Design review of a nanobody against a betaproteobacterial HEPN domain protein

The nanobody covered a surface of helices and loops on a HEPN domain-containing protein from Betaproteobacteria. This surface ran from a basic loop and a neighbouring acidic patch, across a largely nonpolar stretch of helix, to a loop bearing aromatic and aliphatic side chains.

Target sequence: MKSALDLARRYLELADRDIVAFSKMKDDPDFHATTTCFHAQQGIEKCLKAVLVLHGIAFRKTHDLDELVDLLIARQIPHPFESTTLSVMNPYAVLLRYEDIEFAGVTPAEADKIVALVRRWAGEVVK

Starting nanobody: QVQLAESGGGLVQPGGSLRLSCSASGGTSSIWVMGWYRQAPGKQRELVASINIRGGDLTNYADSVKGRFTISRDNVEKRVYLEMNNLKPEDTAVYYCNALDEDDNYWGQGTQVTVSS

Co-folded model of the target and the binder:
Amino acid sequence: MKSALDLARRYLELADRDIVAFSKMKDDPDFHATTTCFHAQQGIEKCLKAVLVLHGIAFRKTHDLDELVDLLIARQIPHPFESTTLSVMNPYAVLLRYEDIEFAGVTPAEADKIVALVRRWAGEVVK
Amino acid sequence: QVQLAESGGGLVQPGGSLRLSCSASGGTSSIWVMGWYRQAPGKQRELVASINIRGGDLTNYADSVKGRFTISRDNVEKRVYLEMNNLKPEDTAVYYCNALDEDDNYWGQGTQVTVSS
């Protein structure tokens, strides 16, 4: 049986796969920003899930970062960001499904700041 | 299950102004983004403006409308507005409201805007 810490570390490992992909793409103009920021969103999502799992907090299958942050708030888990800071990343989880919308969003450089903030926090919580 | 209703279109002279409104009903609590698109006859539908509903009201505008159009939202309702100033004949199109959530993107029926002298 895997411990909460083992599961949390697994989520961080998966987050880091997306963060590495994002880091390689963010400064390359050949990648569409939607594809680049999809990996940023996935990295952030998995960092949040790692911390939730560590604290034994259940969550539904979702990409909604606001919902995951609401769980942190409800259980009074310290975190260094407002939910609105992360909310701007939500569309990137699903934008690749659609060809009929353009989307206002953050630049890869803005996404990088959010990723770095969340990843550092998750790493300090999940040792 | 999200339903969108547009209003405010019409005929206006060049240099005039219009305000479009879009209201969302149904399962609206999870909407992430709302926006306006337009389609002129024989052209592809294009983004006009969008606003993040849950993320600090981040906005984006097509280059052709920057400085003339403003997207905003109602603080207490799931309603967005497009304020269109200094209208030009090139702005003539059907304007569509769009909303995006985790599950789908949703379209209104459209409202005609005609800019003609």

All structures and binding outcomes were computer predictions from a modelled interface, not measurements. Residues are numbered sequentially along each chain, without an antibody scheme. Each mutant was made from and compared with the current lead, initially the starting nanobody.

E102D shortened the binder's CDR3 Glu102, which formed a salt bridge with target Arg60 and hydrogen bonds with Thr62, the His63 backbone and, through its own backbone, Arg97. The replacement made for a worse predicted binder. Aspartate kept the Thr62 and His63 bonds but lost Arg60 and Arg97, suggesting that reach mattered as well as charge.

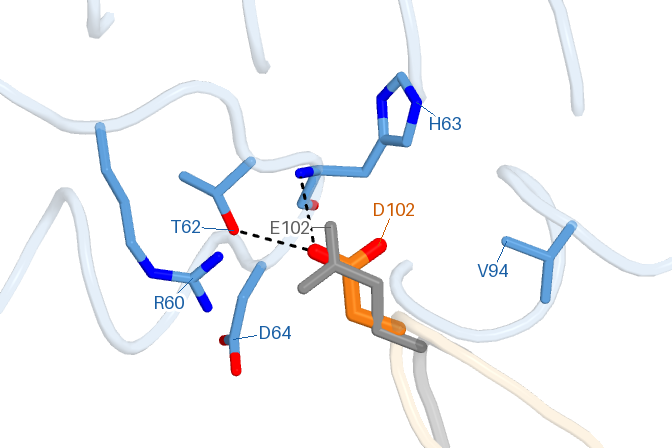
E102D, with the old side chain gray, the new one orange, and target residues including Arg60, Thr62 and His63 blue. Throughout, dashed lines are the polar contacts of just the one model drawn; a bond that most other predictions lack is treated as absent in the text.

S50M/E102D/N105W combined that shortening with replacements at binder Ser50, which grazed target Phe103 and Ala104, and binder Asn105, which rested against target Tyr98 and Ile101. This mutant was predicted to be far less able to bind. It had no reliable placement on the target, so the extra damage could not be traced to either added replacement.

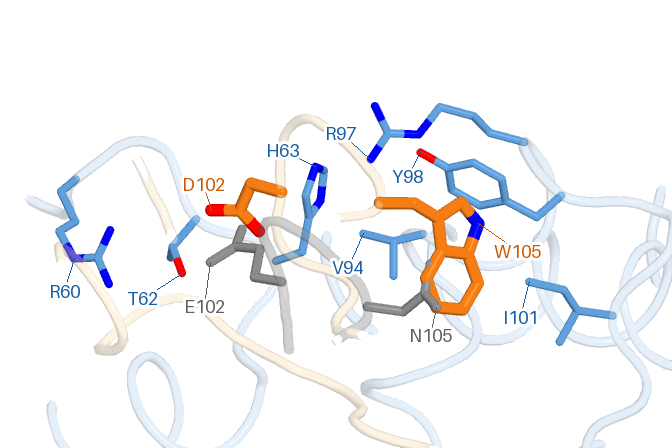
E102D and N105W near target Arg60, Thr62, Tyr98 and Ile101.

E102Y put an aromatic ring in place of the glutamate paired with target Arg60. The modelled complex showed greatly impaired binding. Tyrosine managed only a hydrogen bond to Arg60, and binder Trp32 lost its bond to target Asp64. The neutral ring probably could not reproduce glutamate's polar network.

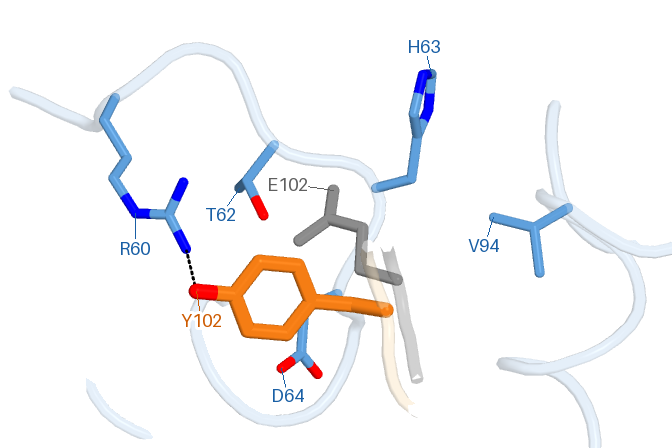
E102Y beside target Arg60, Thr62, His63 and Asp64.

T28W/E102A/N105Q changed the same glutamate, along with binder Thr28, which had no lasting target contact, and binder Asn105, against target Tyr98 and Ile101. Interaction was predicted to be disfavoured. Trp28 found no steady partner, while Gln105 kept the packing and added a hydrogen bond to target Asp100. Ala102 gave up the polar network and binder Trp32 again lost its hydrogen bond, plausible causes that this mutant did not isolate.

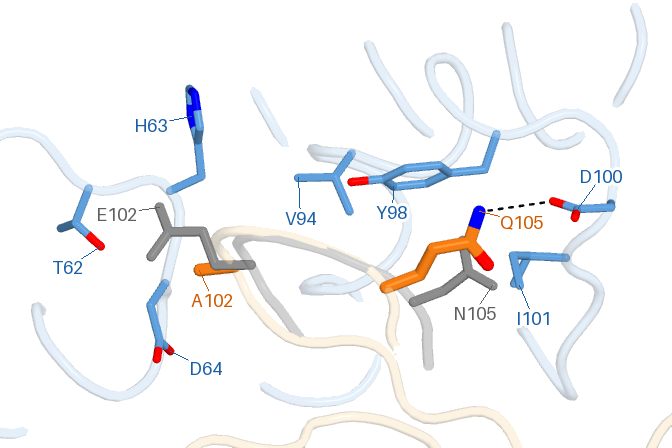
E102A and N105Q with target Thr62, Asp64, Tyr98, Asp100 and Ile101.

W32F/S50Q/R54L altered CDR1 and CDR2. Binder Trp32 hydrogen-bonded to target Asp64 and lay against Asn90, Pro91 and Val94. Binder Ser50 made only glancing contact, and Arg54 formed salt bridges with target Asp64 and Asp66. Together the replacements made for a far worse predicted binder. No dependable bound structure emerged to show which was responsible.

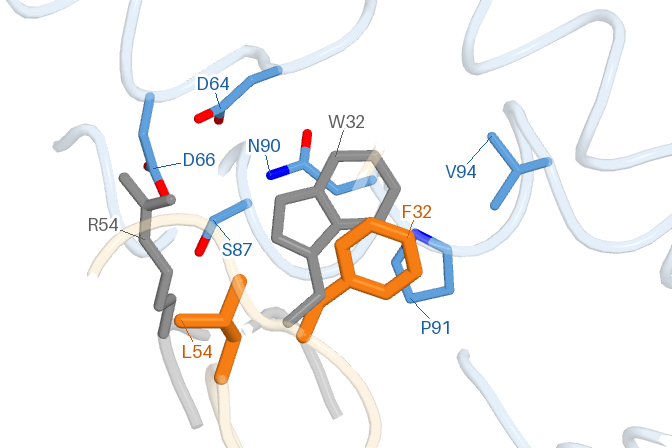
W32F and R54L near target Asp64, Asp66, Asn90 and Pro91.

L100S replaced the CDR3 leucine nestled against target Pro91, Val94 and Tyr98. It was expected to leave the nanobody far less able to bind. The mutant could not be positioned with confidence, probably because small, polar serine could not cover this nonpolar patch.

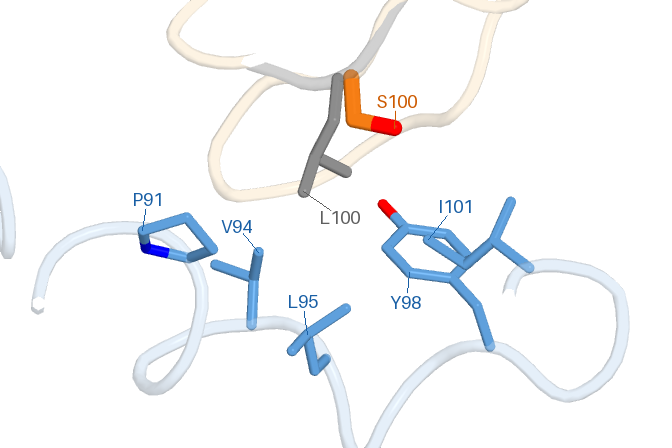
L100S laid onto the earlier design's pose, with target Pro91, Val94 and Tyr98.

L58S made the same exchange in CDR2, where the leucine only brushed target Gly105 and Val106. The complex showed essentially unchanged predicted binding. Ser58 grazed target Val88, and binder Leu47 gained contact with target Ala104. This leucine had apparently contributed little.

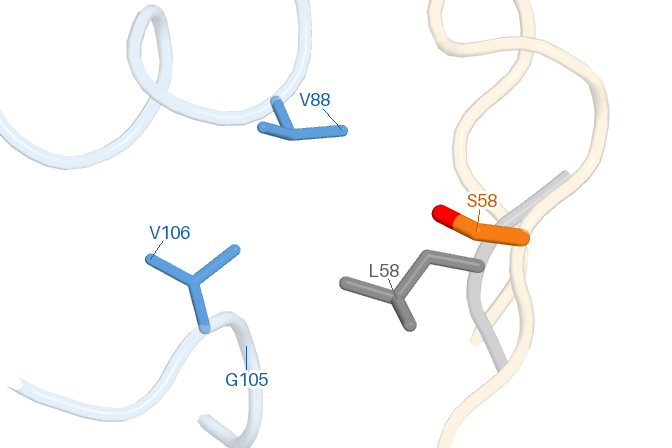
L58S near target Val88, Gly105 and Val106.

D104E lengthened a CDR3 aspartate that lightly touched target Tyr98. Computed interaction was largely unaffected. Glutamate stayed just as peripheral, and a new hydrogen bond from binder Asn105 to target Asp100 brought no evident benefit. The starting nanobody remained the current lead.

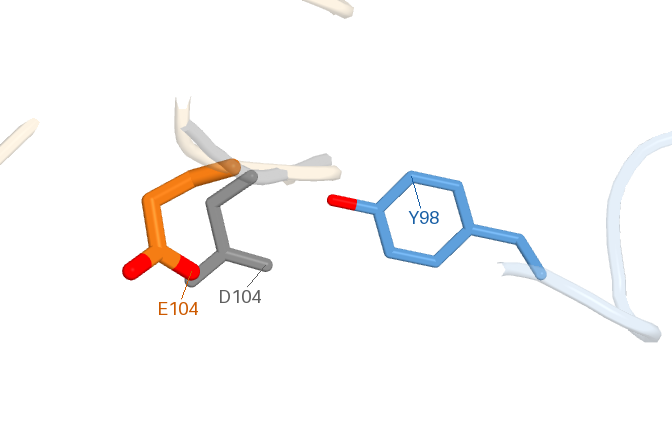
D104E beside target Tyr98.

S30R placed arginine at a CDR1 position with no persistent target contact. It made for a better predicted binder and became the current lead. Arg30 formed salt bridges with target Asp64, Asp66 and Asp70, and binder Arg54 gained a hydrogen bond to target Ser83. The long, positive side chain likely complemented an acidic patch that serine could not reach.

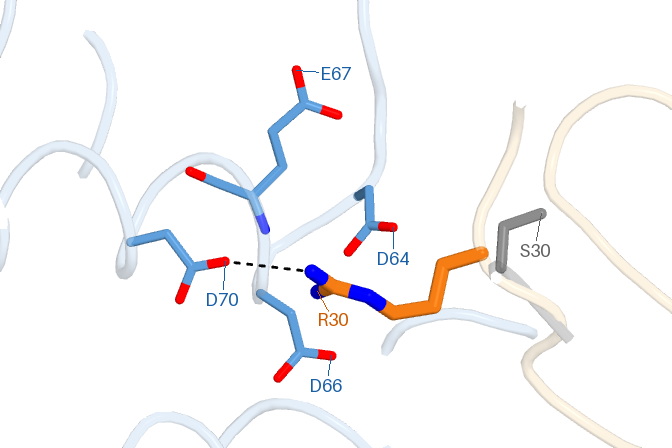
S30R with target Asp64, Asp66, Glu67 and Asp70.

D101T removed a CDR3 charge that only skimmed target Val94. The mutant was predicted to be better able to bind, and the replacement was carried forward with S30R. The contacts did not explain the gain: threonine also just skimmed Val94, while binder Arg30 lost its salt bridge to target Asp66 and binder Asn52 its packing against target Ala104.

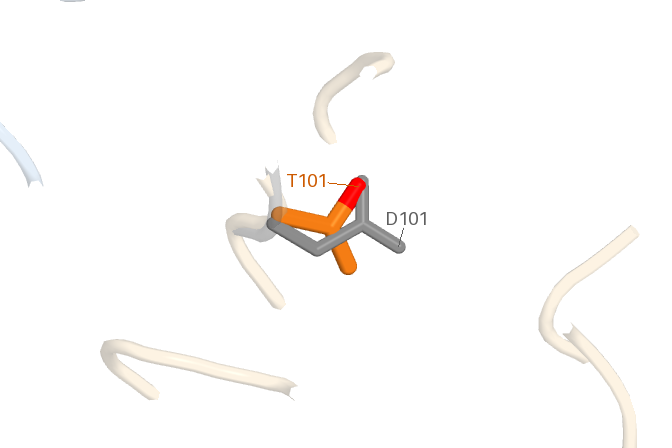
D101T, with no target residue close enough to be drawn.

E102T put a short, branched side chain in place of the binder glutamate that engaged target Arg60, Thr62, His63 and Arg97. Modelled binding was greatly impaired. Threonine merely leaned on target Asp64, to which binder Trp32 lost its hydrogen bond. Loss of the polar network was again the likely cause, though it did not explain why the alanine-containing mutant had suffered less.

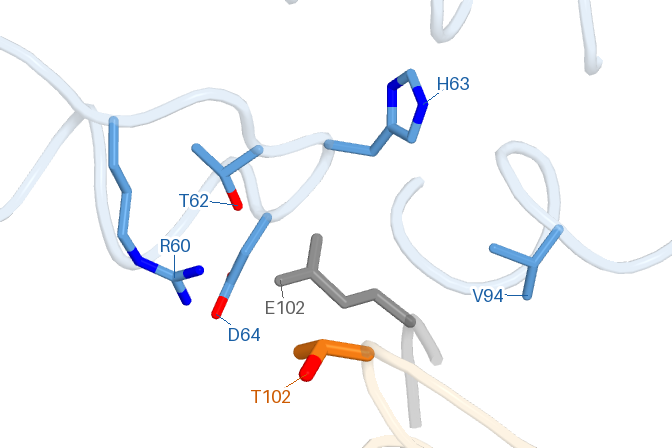
E102T near target Arg60, Thr62, His63 and Asp64.

D104G removed a binder side chain that, in the current lead, hydrogen-bonded to target Tyr98. Interaction was predicted to be about the same, and the replacement was not kept. Glycine scarcely met Tyr98, while binder Ser50 gained a bond to the backbone of target Glu102. As with D104E, the aspartate seemed dispensable.

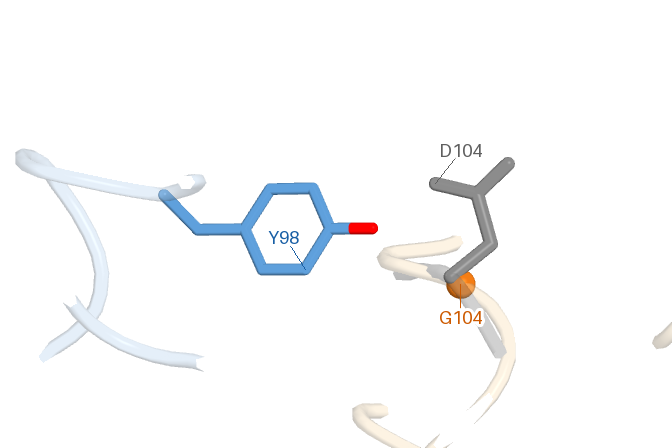
D104G beside target Tyr98.

W32H reduced the CDR1 ring spanning target Asp64, Asn90, Pro91 and Val94. It made for a far worse binder in the prediction. Histidine retained only the packing against Asn90, suggesting that the site needed tryptophan's broad face, its well-placed hydrogen bond donor, or both.

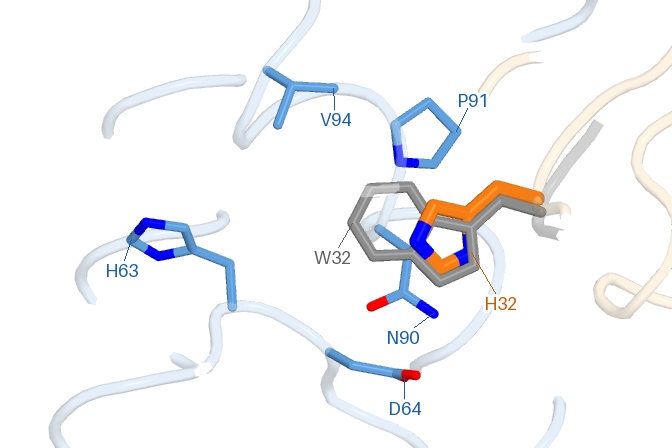
W32H with target Asp64, Asn90, Pro91 and Val94.

N105L introduced a nonpolar side chain where the CDR3 asparagine lay against target Tyr98 and Ile101. The mutant was expected to be about as able to bind, and the current lead stood. Leucine kept both contacts and added a hydrogen bond from its backbone to Tyr98, so either similarly sized residue apparently filled the space.

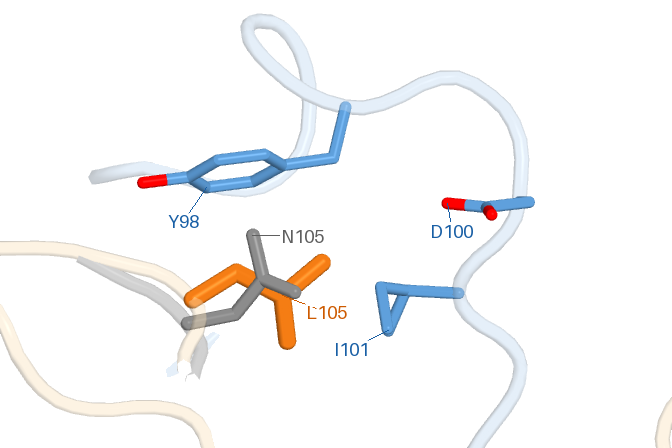
N105L near target Tyr98, Asp100 and Ile101.

S29R/S50T/T101N changed a residue in each CDR. In the binder, Ser29 had no stable contact, Ser50 brushed target Glu102, Phe103 and Ala104, and Thr101 grazed target Val94. The complex showed improved predicted binding, and this mutant became the current lead. Arg29 lay against target Arg60 despite their like charges, Thr50 packed against target Phe103, and Asn101 still only grazed Val94. Binder Glu102 also gained a bond to the target's Asp64 backbone. Threonine's added methyl group may have helped, but no replacement was tested alone.

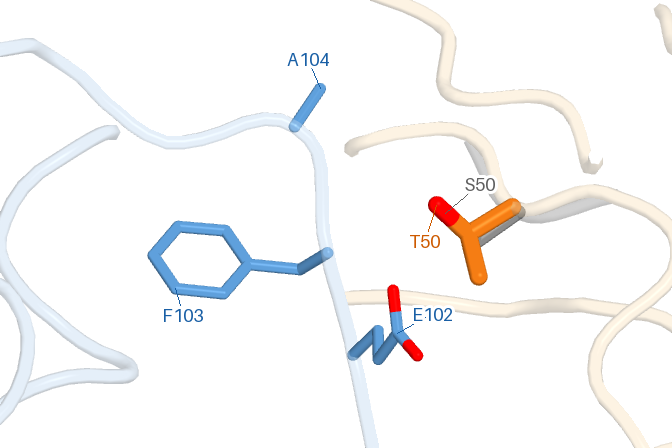
S50T with target Glu102, Phe103 and Ala104.

R54S removed the CDR2 arginine that now formed a salt bridge with target Asp66. Computed interaction was essentially unaffected, and arginine was retained. Serine settled against target Ser87 and Asn90, with hydrogen bonds to Ser87 and the Val88 backbone. These and other new contacts probably offset the lost salt bridge and reduced packing against target Phe103.

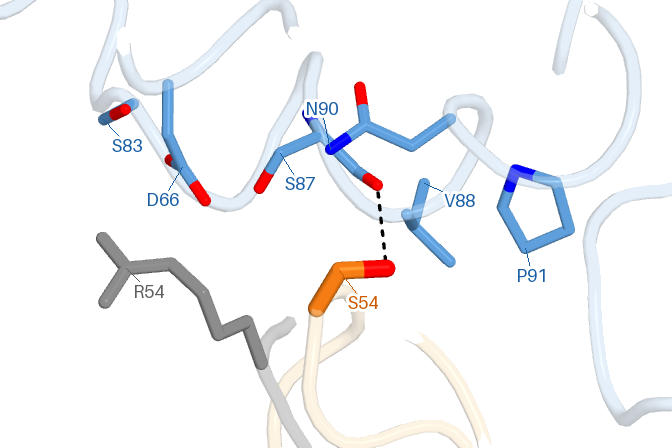
R54S near target Asp66, Ser87, Val88 and Asn90.

The best design carried S29R/S30R/S50T/D101N relative to the start. It was predicted to bind far better than the starting nanobody, with a confidently modelled interface.

Final nanobody: QVQLAESGGGLVQPGGSLRLSCSASGGTRRIWVMGWYRQAPGKQRELVATINIRGGDLTNYADSVKGRFTISRDNVEKRVYLEMNNLKPEDTAVYYCNALNEDDNYWGQGTQVTVSS

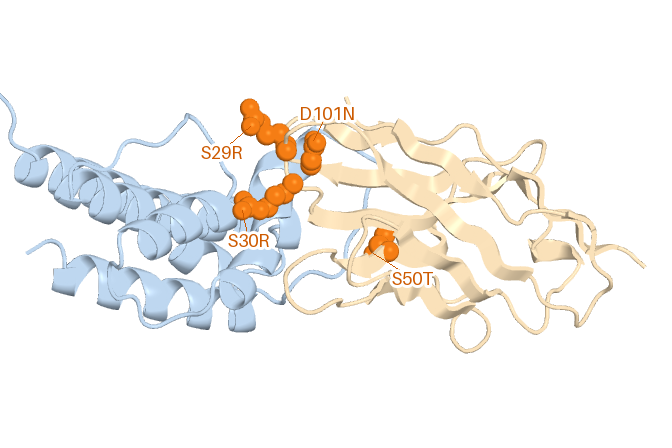
The final complex, with the target pale blue, the binder pale orange and side chains that differ from the start as orange spheres.

The predictions favoured a binder anchored by Glu102, Trp32 and Leu100. These supplied, respectively, a full-length acidic side chain for the target's Arg60 loop, a large aromatic hydrogen bond donor between target Asp64 and Pro91, and a nonpolar side chain over target Pro91, Val94 and Tyr98. Arginine at binder position 30, facing the acidic patch, improved predicted binding. So did neutral threonine in place of aspartate at 101, while Arg29, Thr50 and Asn101 were supported only as a set. Binder positions 54, 58, 104 and 105 tolerated the single replacements tried. The changes the predictions argued against were replacing the binder's Glu102, even with aspartate, shrinking Trp32, and making position 100 small and polar.